The target is a UBP-type domain-containing protein: MAGVGDWKHIKKAECPHIADLKEDTTSEKDACEVCGFNEDLRICLTCGKVFCCESHNAHNTEHFKSSDHPFVKPHKCDYNWLWCYKCNAFLEF

The starting binder is a nanobody, numbered sequentially along its chain: QVQLQESGGGLVQPGGSLRLSCAASGFTISDSTLSWVRQAPGEGREWVSSIIVYKGTTYYADSVKGRFTIARDNVKNTLYLLMDSLKSDDTAVYYCAKYDKSYQSPFGYSYWGQGTQVTVSS

Computed backbone of the complex, before any changes:
């Protein structure tokens, strides 16, 4: 099973899209704002909207393609990674 | 129970084409979101393409857009990746992926195939 360490990583300083990142973004939402699925959620770190991911209907990726907002992180869980869709990689701090 | 088996890789010259297949068992692909992911030597895994099968909606990484096509055959329970205009940077092991709940990846990921090697060399 692949975990965070198996995926491509770049250093945060090397990501050219950082201007769109709002690192302190939070949300009280506990479900996907499109379909209501309430597990395995992602939060957009540009606008704060919350979505399901590819384990369900992939509304996180749909949001990226429609809004061009490149950053997501896991929402309401203990994991703390940062993904950039445009770099197609995790960001290392 | 869930099993994914990739095939169709090989050695090809730049500008060439290949079709990868992923035979799925233990689940019905028409109910799933499926992806292709690749891993070049010494690098981490890189997402390539996804399909939300019941919608027919497809997404591509920018590095492959316009060159690769993700497709499926629901009757054969099989996912495909049609690769055209291949470049040396496309050299990698290609994996078919089924998503389940996981906070350990951006895509909520649980199942991989064994991979199929694609080598693009001049």
């Amino acid at each position: 099973m692949a975990g965070v360490g198996d995926w491509k990583h770049i250093k945060k300083a090397e990501c050219p899209h950082i201007a769109d990142l709002k690192e302190d973004t939070t949300s009280e939402k506990d479900a996907c704002e499109v379909c209501g699925f309430n597990e395995d959620l992602r939060i957009c770190l540009t606008c704060g909207k919350v979505f399901c991911c590819e384990s369900h209907n992939a509304h996180n990726t749909e949001h990226f393609k429609s809004s061009d907002h490149p950053f997501v992180k896991p929402h309401k869980c203990d994991y703390n990674w940062l993904w950039c869709y445009k770099c197609n990689a995790f960001l290392e701090f | 129970q869930v099993q994914l088996q990739e095939s169709g890789g090989g050695l090809v010259q730049p500008g060439g084409s290949l079709r990868l297949s992923c035979a799925a068992s233990g689940f019905t692909i028409s109910d799933s979101t499926l992806s292709w992911v690749r891993q070049a030597p010494g690098e981490g895994r890189e997402w390539v393409s996804s399909i939300i099968v019941y919608k027919g909606t497809t997404y591509y990484a920018d590095s492959v857009k316009g060159r690769f096509t993700i497709a499926r055959d629901n009757v054969k329970n099989t996912l495909y990746l049609l690769m055209d205009s291949l470049k040396s940077d496309d050299t990698a092991v290609y994996y078919c992926a089924k998503y389940d709940k996981s906070y350990q990846s951006p895509f909520g990921y649980s199942y991989w195939g064994q991979g199929t090697q694609v080598t693009v060399s001049s």

All structures and binding outcomes here are computed predictions, with no experiment behind them.

Trial 1, Y99M with S102N in CDR3, is predicted to make binding no different. Met99 lies against target Glu54 and Ser55 as the tyrosine did, so a long, flexible side chain seems able to stand in for the ring. Asn102 loses the backbone hydrogen bonds that Ser102 made to target Asp40 and Arg42. The starting design remains the incumbent, the best design so far, on which each trial builds.

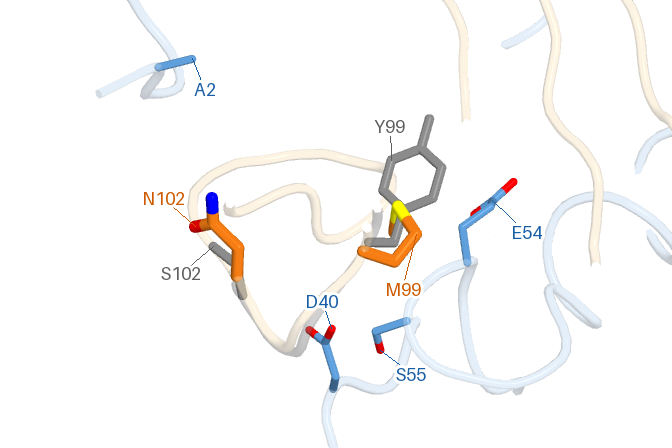
Y99M and S102N, with old side chains in gray, new ones in orange, and target Ala2, Asp40, Glu54 and Ser55 in blue. In every panel, a dashed line is a polar contact in that particular model; the discussion ignores those that don't recur across predictions.

In trial 2, the calculations indicate that S105G is neutral toward complex formation. This CDR3 position gives up its contact with target Trp7 but keeps its hydrogen bond to target Arg42, which comes from the backbone and needs no side chain. The mutation is not kept.

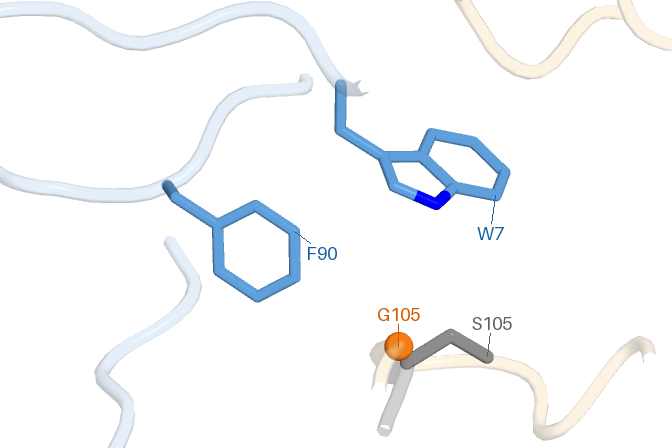
S105G beside target Trp7 and Phe90.

Predicted binding after G108N, in trial 3, remains comparable. Where the CDR3 glycine only grazed the target, asparagine offers an amide that hydrogen bonds to target Arg42. Elsewhere, hydrogen bonds are both gained and lost, and these shifts may cancel. The incumbent stays.

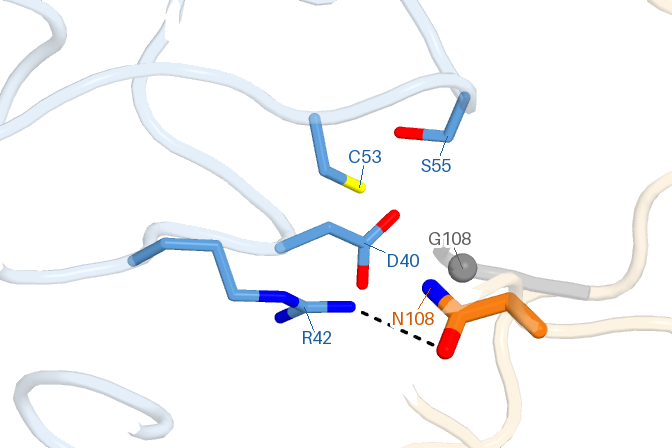
G108N with target Asp40, Arg42, Cys53 and Ser55.

Trial 4 brings Y103D and Q104K in CDR3: no change in predicted binding. Tyr103 rested against target Asp40, Pro74, Cys77 and Tyr79, whereas the short aspartate only skims Tyr79. Lys104 trades the glutamine's hydrogen bonds for a salt bridge to target Asp78 and stays against Tyr79. A gain may be offsetting a loss, but the pair cannot show that, and it is set aside.

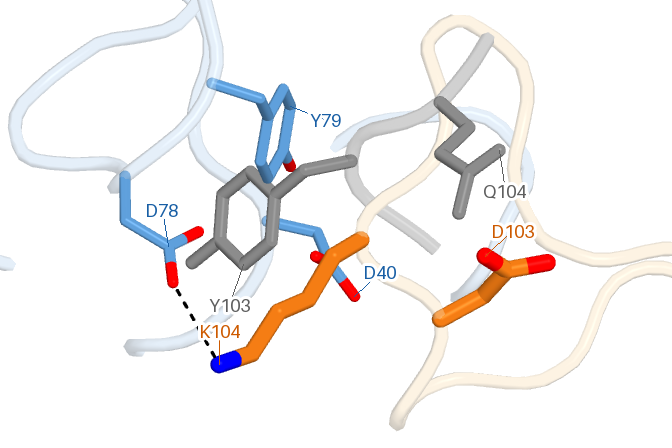
Y103D and Q104K near target Asp40, Asp78 and Tyr79, with the old binder laid onto the new pose.

In trial 5, P106F improves predicted binding. The CDR3 proline sat against target Trp81, Trp83 and Phe90, with a backbone hydrogen bond to Arg42. Phenylalanine preserves all of this and also reaches target Tyr85, so its larger ring probably fills this aromatic patch more fully. Contacts shift elsewhere too, with binder Tyr59 gaining a hydrogen bond to target Glu62. The P106F design becomes the incumbent.

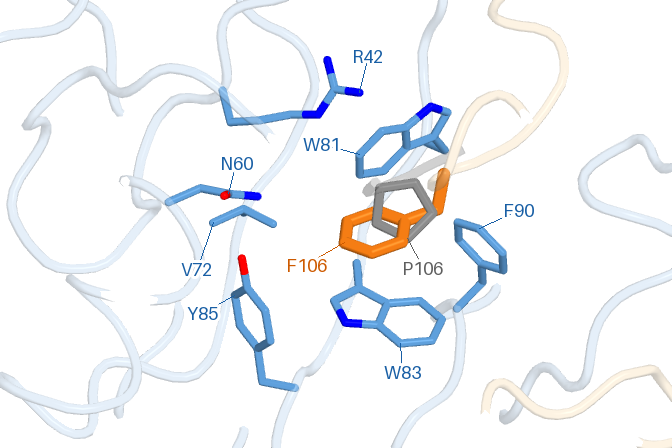
P106F among target Arg42, Trp81, Trp83, Tyr85 and Phe90.

Introducing Y103K and S105W in trial 6 keeps the predicted affinity about where it is. Lys103 finds no stable partner, giving up the tyrosine's contacts with target Asp40 and Tyr79. Trp105 reaches target Ala2 and Gly3, whereas the incumbent's serine only brushes Trp81. Such small residues near a chain end may offer a large ring little to hold. Neither mutation is kept.

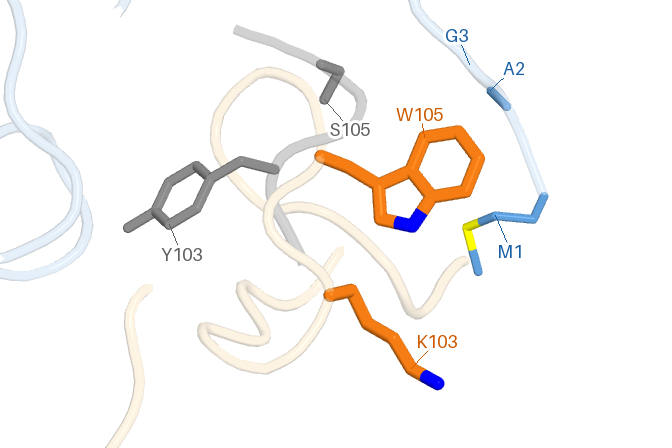
S105W and Y103K with target Met1, Ala2 and Gly3, the old binder superimposed on the new pose.

Trial 7, F106P with F107H, makes modelled binding no different. Restoring proline removes the contact with target Tyr85. His107 leaves target Trp7 and Trp83, the partners of Phe107, and uses its polar ring to hydrogen bond to target Glu54. Since proline alone ranks below phenylalanine at position 106, the histidine may be compensating, though it is never tested alone. Both phenylalanines stay.

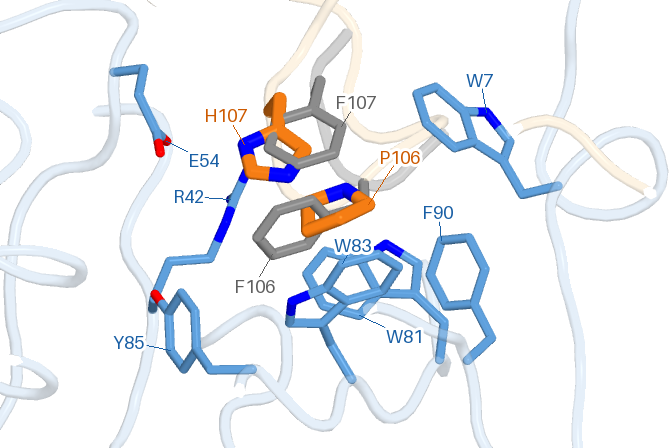
F106P and F107H with target Trp7, Glu54, Trp81, Trp83, Tyr85 and Phe90.

For trial 8, the calculations indicate that T33H with Y103K disfavors complex formation. In CDR1, His33 keeps the threonine's hydrogen bond to the backbone of target Glu54 and adds packing there. Lys103 holds target Tyr79 but loses Asp40. Meanwhile, binder Ile52 and Tyr59 part from target Asn57 and Ala58, respectively. Y103K is tolerated in trial 6, so a bulkier residue 33 may be disturbing CDR2, although the pairing leaves this open. The incumbent stands.

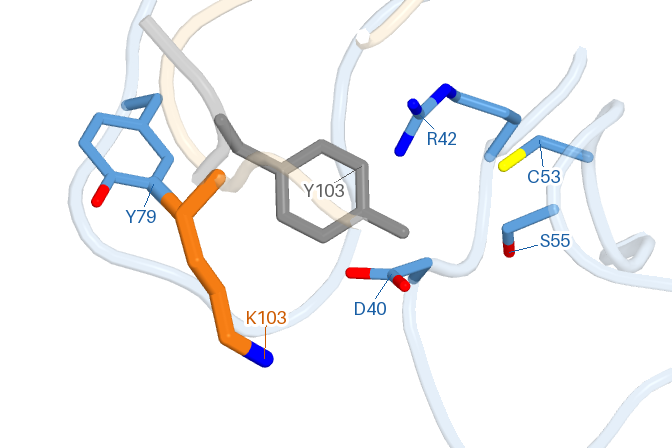
Y103K with target Asp40, Arg42, Cys53, Ser55 and Tyr79.

Predicted binding after Y59R and Q104M, in trial 9, deteriorates sharply. In the incumbent, Tyr59 of CDR2 lies across target Ala58 and the helical Thr61 and Glu62, hydrogen bonding to the last, while Gln104 rests on target Tyr79. The mutant cannot be placed on the target with confidence, so there are no new contacts to explain the drop or assign it to either mutation. Both are discarded.

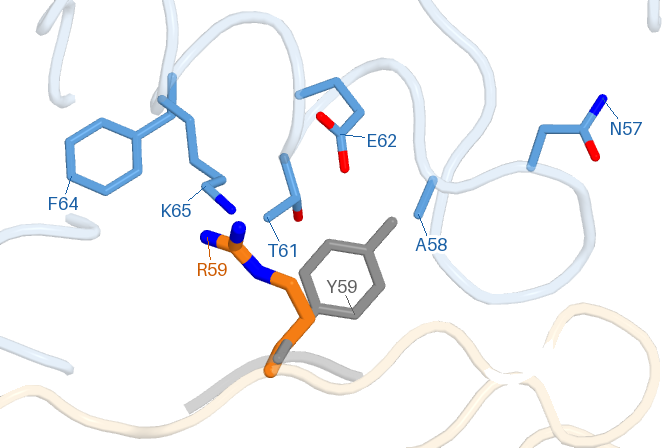
Y59R with target Asn57, Ala58, Thr61, Glu62, Phe64 and Lys65.

Trial 10 pairs Y59W with Y103R: no change in computed binding. Trp59 keeps target Ala58 and Thr61 and exchanges Glu62 for Glu54, suggesting that another aromatic ring can cover this surface. Arg103 replaces the tyrosine's packing with a hydrogen bond to the backbone of target Lys76. The incumbent is unchanged.

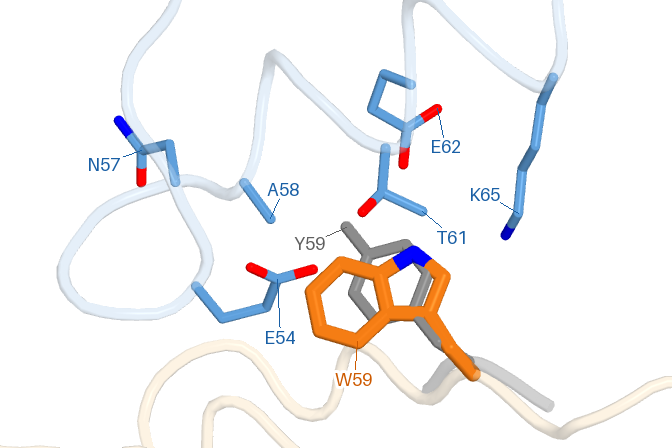
Y59W beside target Glu54, Ala58, Thr61 and Glu62.

In trial 11, K55P with Y59F has no appreciable effect on predicted binding. Pro55 in CDR2 loses the lysine's hydrogen bond to target Asn57. Phe59, lacking a hydroxyl, cannot hydrogen bond to target Glu62, yet it lies along Ala58, Thr61, Glu62 and Lys65 of the target. The ring therefore seems to matter more than the hydroxyl. Neither mutation is carried forward.

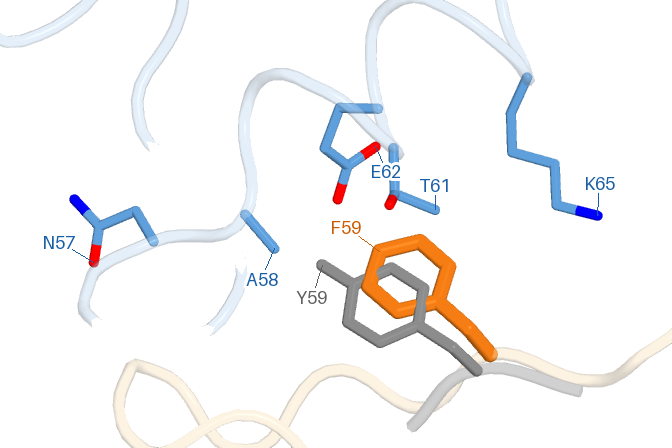
Y59F beside target Asn57, Ala58, Thr61, Glu62 and Lys65.

Introducing Y103L in trial 12 leaves the expected affinity about the same. Leucine makes no lasting contact where the tyrosine touched target Asp40 and Tyr79. Because this mutation comes alone, it is good evidence that those contacts add little in the incumbent, which nevertheless keeps Tyr103.

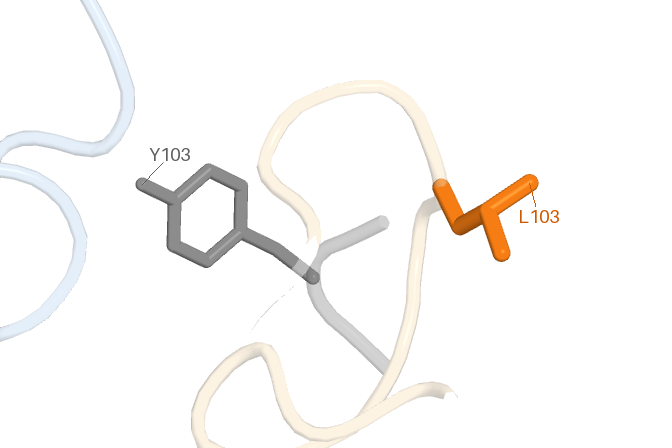
Y103L, with the old binder laid onto the new pose and no target residue near enough to draw.

Trial 13, T33F with I52V, makes predicted binding weaker. Phe33 touches target Glu54 but has no polar group to keep the threonine's hydrogen bond to that residue's backbone. Val52, a carbon shorter than isoleucine, no longer reaches target Asn57. Either loss could be responsible. As in trial 8, a ring at position 33 coincides with lost contact at position 52. The pair is dropped.

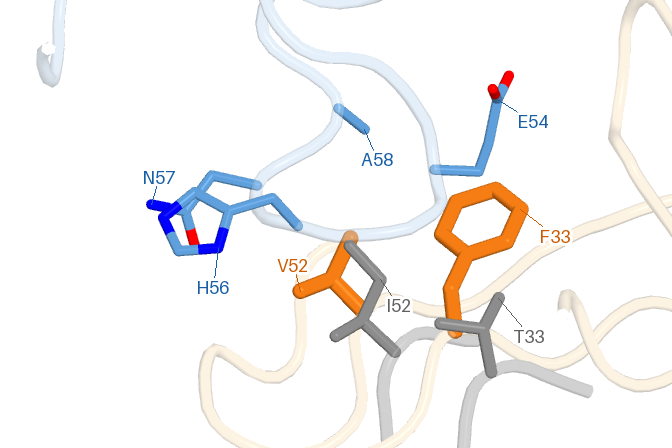
T33F and I52V with target Glu54, His56, Asn57 and Ala58.

In trial 14, the calculations indicate that Y54T with Q104K strongly favors complex formation. Tyr54 in CDR2 hardly met target His56 and Asn57. The smaller threonine settles against both, hydrogen bonding to the His56 backbone and to Asn57, while binder Ile52 gains contact with target Glu54 and Ala58. A short polar side chain may let CDR2 sit closer to this loop. In CDR3, Lys104 keeps the glutamine's contact with target Tyr79 and adds a salt bridge to Asp78. That bridge also forms in trial 4 without net benefit, but with a different accompanying mutation, so the credit cannot be divided. Both mutations join the incumbent.

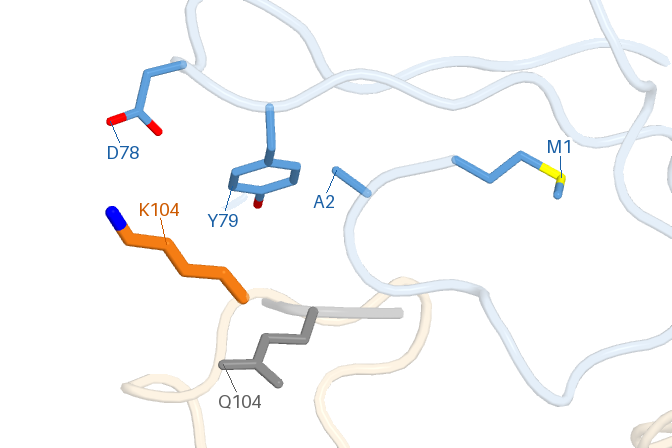
Q104K with target Met1, Ala2, Asp78 and Tyr79.

Modelled binding after Y59R and Y99W, in trial 15, deteriorates greatly. Arg59 forms a salt bridge with target Glu62, but it forfeits the tyrosine's broad packing and brings positive charge close to target Lys65. Trp99 spreads over target Cys53, Glu54 and Ser55 while losing the hydrogen bond to Asp40. Both trials containing Y59R fare badly, which casts suspicion on the arginine, although neither isolates it. The incumbent holds.

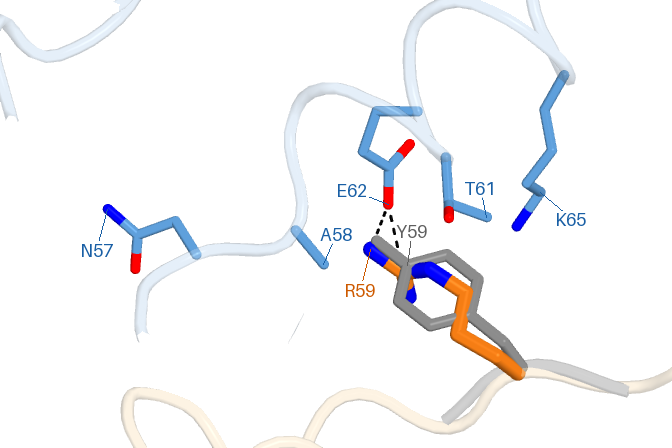
Y59R near target Asn57, Ala58, Thr61, Glu62 and Lys65.

Trial 16 is Y99T: a far worse binder by prediction. Tyr99 hydrogen bonds to target Asp40 and leans on Ser55, whereas threonine only grazes Glu54 and Ser55. The effect spreads to CDR2, where binder Ile52 loses target Glu54 and binder Thr54 loses target His56. Since methionine is tolerated here in trial 1, albeit in a pair and on an earlier design, lost reach is a likelier explanation than the lost hydrogen bond alone. Tyr99 stays.

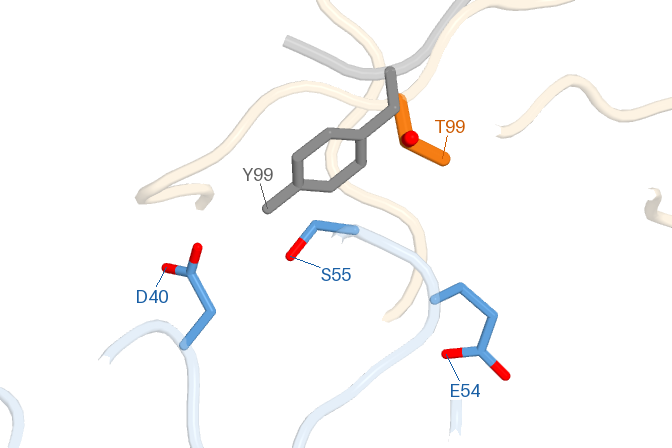
Y99T with target Asp40, Glu54 and Ser55.

The best design overall is the incumbent from trial 14, carrying Y54T, Q104K and P106F. It is predicted to bind far better than the start, with moderate confidence in its modelled interface.

Its sequence is: QVQLQESGGGLVQPGGSLRLSCAASGFTISDSTLSWVRQAPGEGREWVSSIIVTKGTTYYADSVKGRFTIARDNVKNTLYLLMDSLKSDDTAVYYCAKYDKSYKSFFGYSYWGQGTQVTVSS

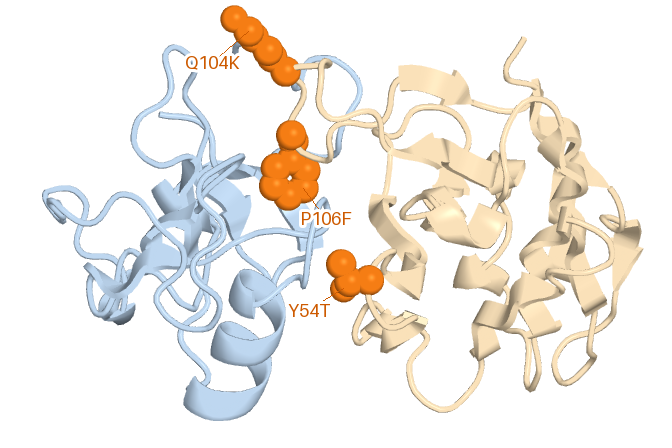
The whole final complex, with the target in pale blue, the binder in pale orange, and the side chains from Y54T, Q104K and P106F as orange spheres.

Against this target, the predictions favor aromatic packing supported by well-placed polar contacts. Phenylalanine at binder position 106 suits the patch of target Trp81, Trp83 and Phe90, and it is the only gain traced to a single mutation, although its contact with Tyr85 does not persist in the final model. Binder Val37, Arg45, Phe107, Tyr109 and Trp112 gather around target Trp7, an arrangement the trials leave mostly untested.

Along the target loop from Glu54 to Ala58, the models favor compact hydrogen-bonding threonines at binder positions 33 and 54, isoleucine at 52, and a long side chain such as tyrosine at 99. Position 59 is best served by an aromatic ring against the adjoining target helix. Binder Lys101 and Lys104 meet the acidic target residues Glu39 and Asp78, though their separate worth is unknown, while positions 103 and 105 appear permissive.

The predictions argue most directly against shortening residue 99 to threonine. With less certainty, because the evidence comes from paired mutations, they also discourage arginine at 59, bulky rings at 33, and trimming the isoleucine at 52.